Q: The target is an HPr-rel-A system PqqD family peptide chaperone: MKGTTPGGDRYLSPADTRVVATWGAESSVYCRRTGDTHLLSILPAELLAMLPPEPTDLETITTRMARSCAQPVTPEWTARIRSMLDELVRLELVDRLPE

The starting design is a 94-residue minibinder: MEFTPAQKNVLNAAKAHKELEESEDDLAKVVKSNAIFTDDVDDDLILEVLNLYKEMFERVIEDPDRPDEEILEEIIEEHPELFEKLDEIQRRRQ

The predicted pose of the binder on its target:
């Protein structure tokens, strides 16, 4: 029996792990877990700001970002959002919870 | 060119910001904070430093003919309490 995968991982942005200064389109983000300071361009900065502290699935994140950016939800858009989420997880600014 | 670690971070942040503005990359350059931010530093102080990075960059793009180090010296003079506090945090680590 092939179970339905619930859409894969869920993502969250724990607010207490970072300090963010936002400048119009860009953000400077200090990560308490790593001690690194990151300068984020507009799209990943908006993604980080949109992501709530409760776990959220990729489809929901992708749809919300598409509306915020006035973009259609396409396979290319979804791949772009996934790539940014994976990088933010690597930077420890976003947590990924496997289902 | 004998800047403290906190002062060097301001310079490095401006350089990273220039690289981001020149890039079509969706993701940022890393400006690594050194040991000046310990676990006990509150969010307000960290935010002040992040906003100082913005102030430095804004001046750099407004006056591209000035050396970044000269602009940094002005910022240091304008924020003496902030840099004194950062120096104090660094001394406590030693």
């Amino acid at each position: 029996m092939k179970g339905t995968t619930p859409g894969g991982d869920r993502y969250l942005s724990p607010a207490d792990t970072r300090v963010v200064a936002t400048w119009g389109a860009e953000s400077s983000v200090y990560c308490r877990r790593t001690g690194d300071t990151h300068l984020l361009s507009i799209l990943p900065a908006e993604l980080l700001a949109m992501l709530p502290p409760e776990p959220t699935d990729l489809e929901t994140i992708t749809t919300r970002m598409a509306r915020s950016c006035a973009q259609p939800v396409t396979p290319e858009w979804t791949a772009r959002i996934r790539s940014m989420l994976d990088e933010l997880v690597r930077l420890e600014l976003v947590d990924r919870l496997p289902e | 060119m004998e800047f403290t670690p906190a002062q060097k971070n301001v310079l490095n942040a401006a350089k990273a910001h220039k690289e981001l503005e020149e890039s079509e990359d969706d993701l940022a350059k890393v400006v690594k904070s050194n040991a000046i931010f310990t676990d006990d530093v509150d969010d307000d102080l960290i935010l002040e430093v992040l906003n100082l990075y913005k102030e430095m960059f804004e001046r750099v793009i407004e006056d591209p003919d000035r050396p970044d180090e000269e602009i940094l010296e002005e910022i240091i003079e304008e924020h003496p309490e902030l840099f004194e506090k950062l120096d104090e945090i660094q001394r406590r680590r030693q």

Where do they meet?

A: The site spans the target's strands, from Val19 to Leu40, and helical residues including Pro44, Arg80 and Met84. All structures and binding outcomes here are computed, not measured. Each variant is compared with the baseline, the best design so far.

Q: Binder Leu47 rests on target Val19 and Ala21. True or false: L47F would favor binding.

A: False; it is predicted to disfavor binding. Phenylalanine keeps target Val19 but loses Ala21, suggesting that the ring fits poorly.

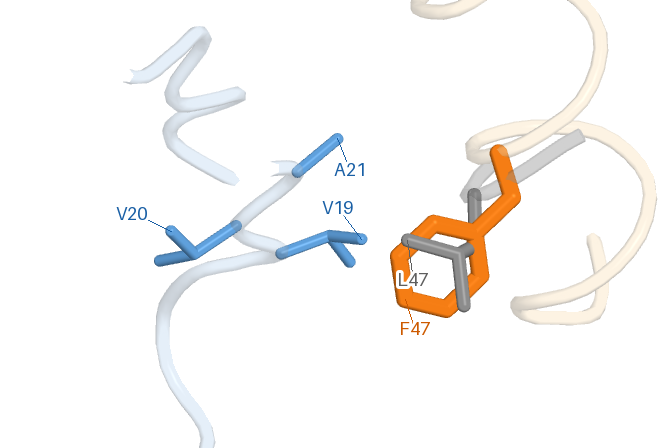
L47F beside target Val19, Val20 and Ala21, with the old side chain gray, the new one orange and target residues blue. Each close-up shows one of several predicted models, with close polar atoms joined by dashes; the text goes by what most predictions agree on, which may be fewer bonds.

Q: Binder Tyr53 lies against target Thr37. Rate Y53V as positive, negative or null for affinity.

A: Strongly negative, by prediction. No reliable bound arrangement emerges, so there are no new contacts to interpret. Perhaps the ring supports the binder's own packing.

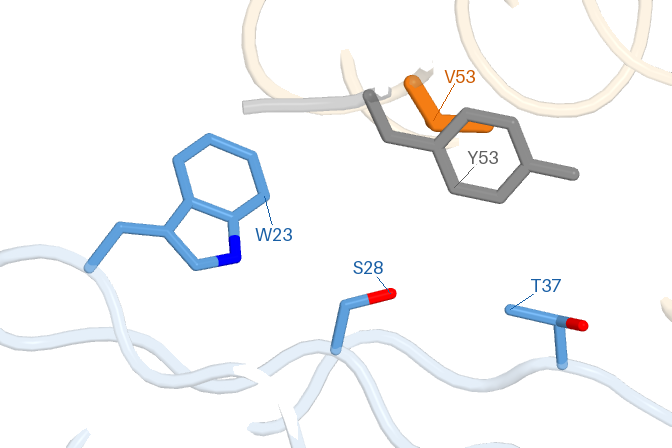
Y53V with target Trp23, Ser28 and Thr37.

Q: Binder His17 touches target Trp23 and Leu39 and hydrogen-bonds to Glu26. Does H17Y reduce the binder's hold?

A: Yes, the predicted hold is reduced. Tyrosine meets target Glu26 and Leu39 but gives up the hydrogen bond and Trp23, possibly because it is too long.

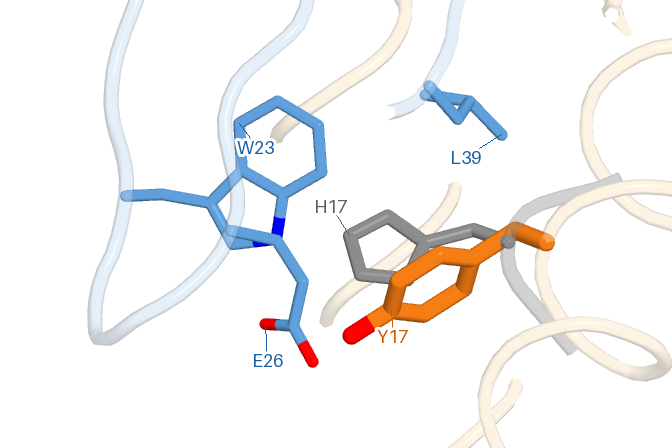
H17Y near target Trp23, Glu26 and Leu39.

Q: Binder Lys54 leans on target Trp23. Is K54V a gain or a loss?

A: Seemingly a loss, as modelled. Valine still touches that tryptophan. Binder Val41 loses its backbone hydrogen bond to target Arg32, but the local contacts offer no explanation.

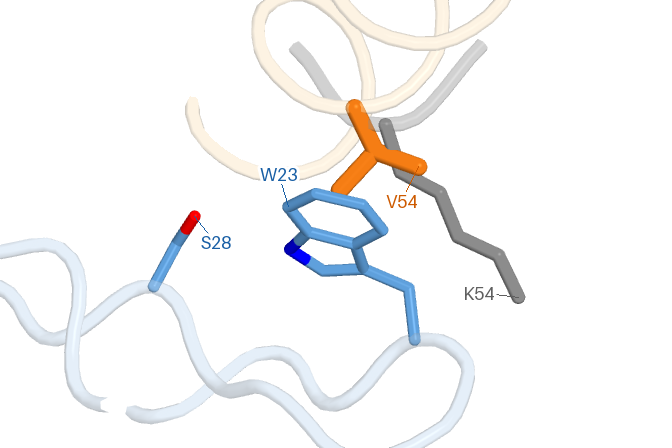
K54V beside target Trp23 and Ser28.

Q: Binder Lys29 pairs backbones with target Leu39, while binder Leu50 covers target Val19, Val20, Ala21, Ser28 and Tyr30. Estimate whether K29R with L50I improves, impairs or maintains binding.

A: The pair is expected to impair it. Arginine keeps the backbone bond, while isoleucine trades target Val19, Val20 and Tyr30 for Trp23. That lost packing may matter, though neither swap is tested alone.

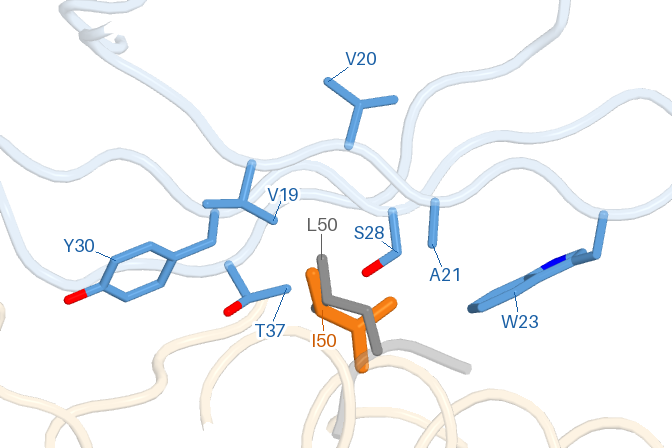
L50I among target Val19, Ala21, Trp23, Ser28 and Tyr30.

Q: Binder Ala28 touches target Leu40, and binder Phe37 touches target Tyr30. True or false: A28K with F37Y would favor binding.

A: False; predicted binding is about the same, so the baseline stays. Lysine reaches target Pro44 and Met84, with a backbone hydrogen bond to Ser41. The new tyrosine exchanges packing on target Tyr30 for a backbone hydrogen bond. Gains and losses may cancel.

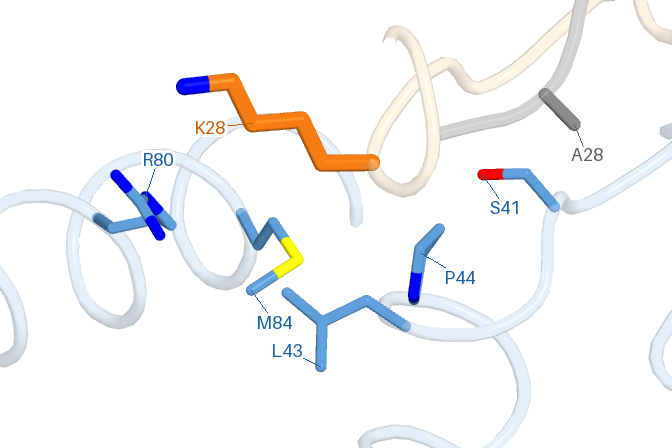
A28K near target Ser41, Pro44, Arg80 and Met84, with the old binder laid onto the new pose.

Q: Binder Ala28 therefore still sits in its loop against target Leu40. How would you rate A28D for affinity?

A: Positive, the prediction says, and it becomes the baseline. Aspartate contacts target Met84 and forms a salt bridge with Arg80. The binder shifts, its Leu27 pairing backbones with target Leu43 and its Glu21 moving away from the like-charged target Glu26. The new charge pair plausibly anchors this arrangement.

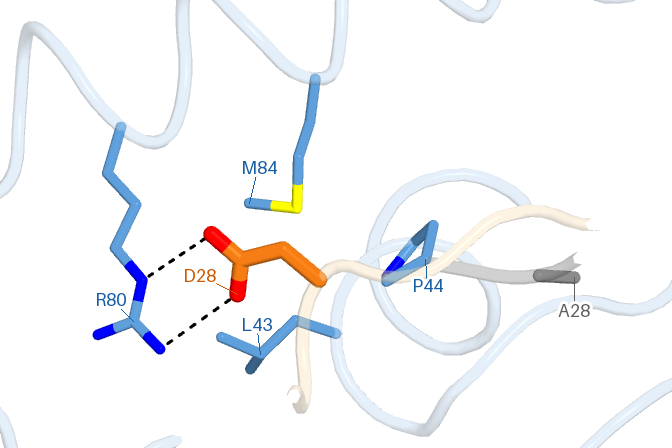
A28D near target Leu43, Pro44, Arg80 and Met84, with the old binder laid onto the new pose.

Q: Binder His17 now rests on target Trp23 and Leu39, and binder Ala35 grazes target Gly35 and Asp36. Does H17W with A35L loosen the hold?

A: Yes, the modelled hold weakens. Tryptophan keeps only target Leu39, and the new leucine finds no lasting partner. Either bulkier side chain could be responsible.

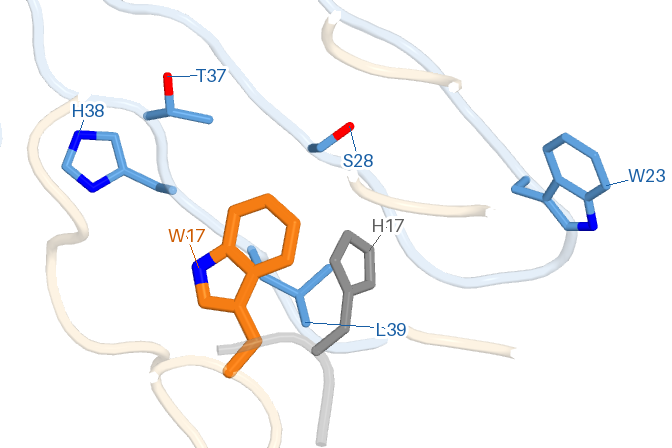
H17W with target Trp23, Ser28, Thr37, His38 and Leu39.

Q: Binder Asp28 bridges to target Arg80 and touches Met84. Is D28S a gain or a loss?

A: A predicted loss. Serine only brushes target Pro44, Met84 and Glu87, and the salt bridge disappears, which supports a role for negative charge here.

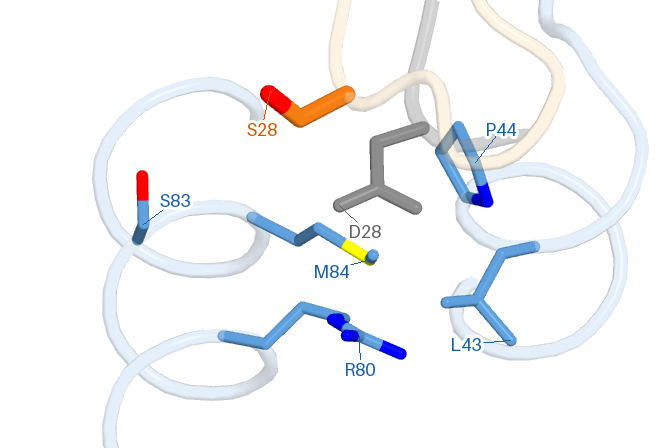
D28S near target Pro44, Arg80 and Met84.

Q: Binder Ala16, in the first helix, just reaches target Leu39. What is your estimate for A16I?

A: It likely impairs binding, as computed. Isoleucine makes no stable contact, binder Leu27 loses its backbone pairing, and binder Glu21 again approaches target Glu26. The added bulk may partly undo the earlier shift.

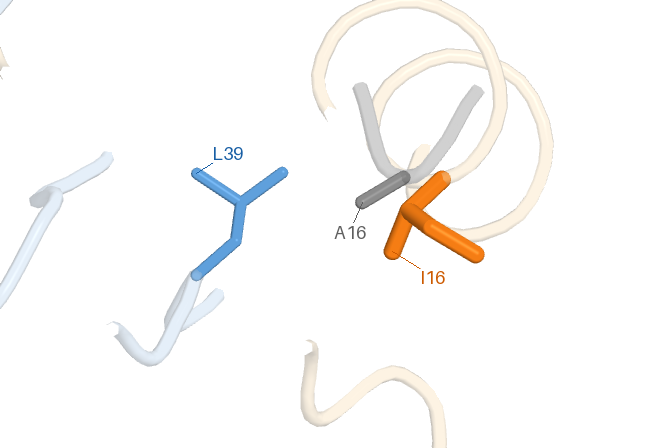
A16I beside target Leu39.

Q: Binder Val30, on the strand, now sits against target Leu40 and Pro44. True or false: V30I would favor binding.

A: True, by prediction, and the swap joins A28D in the baseline. Isoleucine keeps those contacts and extends to target Glu87, Leu88 and Leu91. Its extra carbon probably fills a largely nonpolar space between strand and helix.

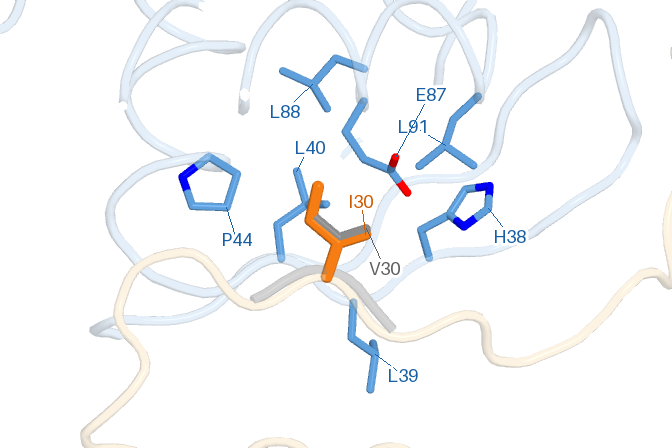
V30I among target Leu40, Pro44, Glu87, Leu88 and Leu91.

Q: Binder Ala35 skims target Gly35 and Asp36, and binder Thr38 has a backbone hydrogen bond to target Tyr30. Rate A35K with T38L for affinity.

A: Strongly positive, as modelled, and both enter the baseline. Lysine forms a salt bridge with target Asp36, lies against Gly35 and hydrogen-bonds to the Thr34 backbone. Leucine retains the bond to target Tyr30 and adds packing against it. Charge pairing and nonpolar contact may both help, but their shares cannot be separated.

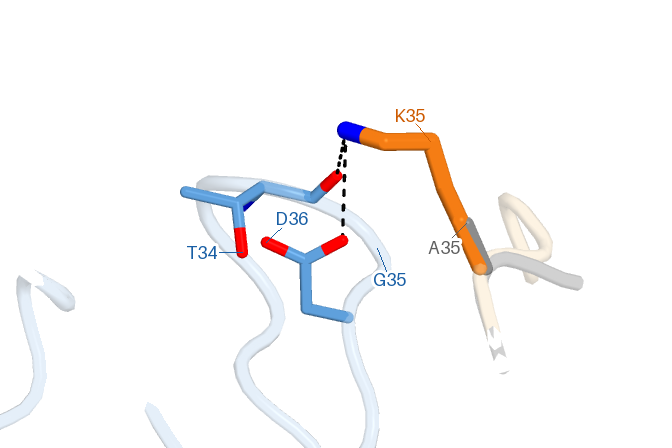
A35K with target Thr34, Gly35 and Asp36.

Q: Binder Val31 pairs backbones with target Leu39. Does V31E reduce the hold?

A: Yes, a weaker hold is expected, although the backbone bond survives. Glutamate favors strands less than valine does, and its charge may sit poorly beside the target's leucine.

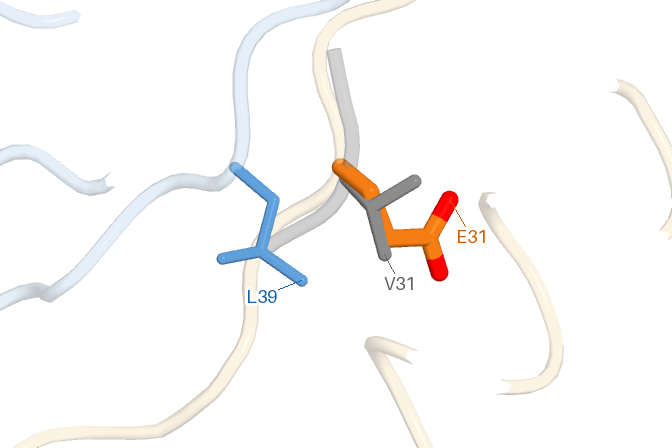
V31E beside target Leu39.

Q: Binder Ser33 touches target Thr37 and pairs with its backbone. Is S33I a gain or a loss?

A: Seemingly a loss, in the prediction. Isoleucine adds contacts with target His38 and Leu39, yet binder Leu47 leaves target Ala21 and binder Asn51 loses a hydrogen bond to target Trp23. The larger side chain may nudge the binder's second helix out of place.

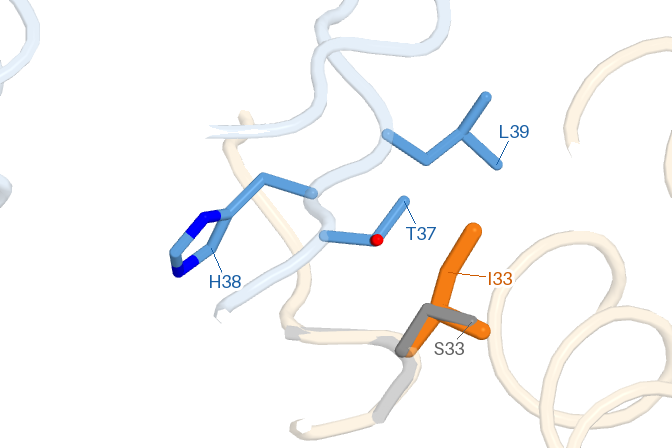
S33I near target Thr37, His38 and Leu39.

Q: Binder Leu47 still contacts target Val19 and Ala21. Estimate the effect of L47E.

A: It likely maintains predicted binding, and the baseline keeps leucine. Glutamate only grazes target Val19, Val20 and Ala21. Leucine's packing therefore seems dispensable, and phenylalanine's trouble may come from its bulk.

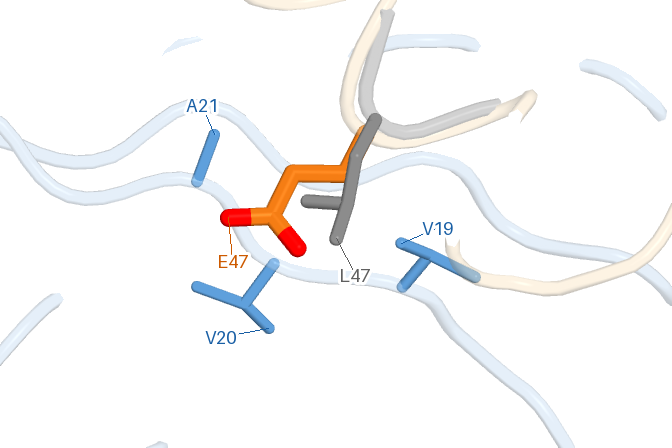
L47E beside target Val19, Val20 and Ala21.

Q: Binder Ile30 nestles among target Leu40, Pro44, Glu87 and Leu91. True or false: I30M would favor binding.

A: False; it is predicted to disfavor binding. Methionine reaches target Met84 and Leu88 but loses Leu91. A branched, less flexible side chain probably fits this space better.

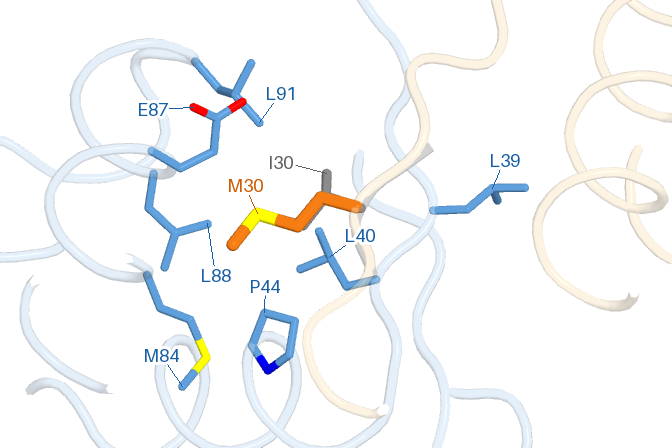
I30M among target Leu40, Pro44, Met84, Glu87, Leu88 and Leu91.

Q: Which design comes out best overall?

A: The one carrying A28D, V30I, A35K and T38L, with a confidently modelled interface and far better predicted binding than the start: MEFTPAQKNVLNAAKAHKELEESEDDLDKIVKSNKIFLDDVDDDLILEVLNLYKEMFERVIEDPDRPDEEILEEIIEEHPELFEKLDEIQRRRQ

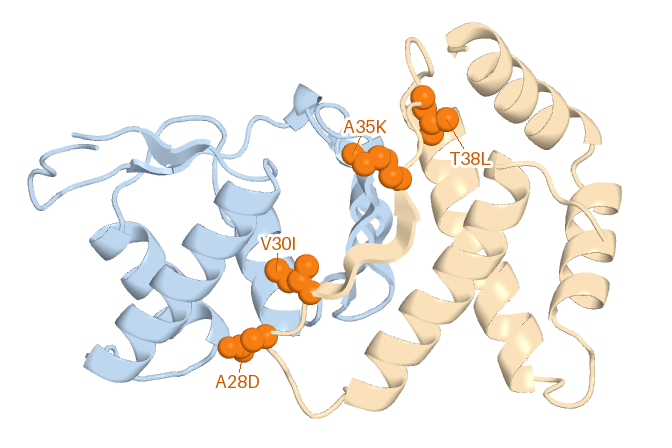
The final complex, with the target pale blue, the binder pale orange and side chains that differ from the start as orange spheres.

Q: What does this target want from a binder?

A: The predictions favor a strand and flanking loops that pair with the target's backbone from Gly35 to Leu43. Along that binder stretch, they favor aspartate at 28 facing target Arg80, and isoleucine at 30 between target Leu40 and Leu91. Lysine at 35 by target Asp36 and leucine at 38 on target Tyr30 are favored as a pair.

In the binder's helices, they favor keeping His17 and Lys54 against target Trp23, and probably Leu50 over the target's strands. Binder Tyr53 also seems worth keeping, although it makes no steady target contact in the final design.

They disfavor the bulkier replacements at binder positions 16, 17, 33 and 47, along with serine at 28, methionine at 30 and glutamate at 31. Touching more of the target appears to help only when the rest of the interface stays well seated.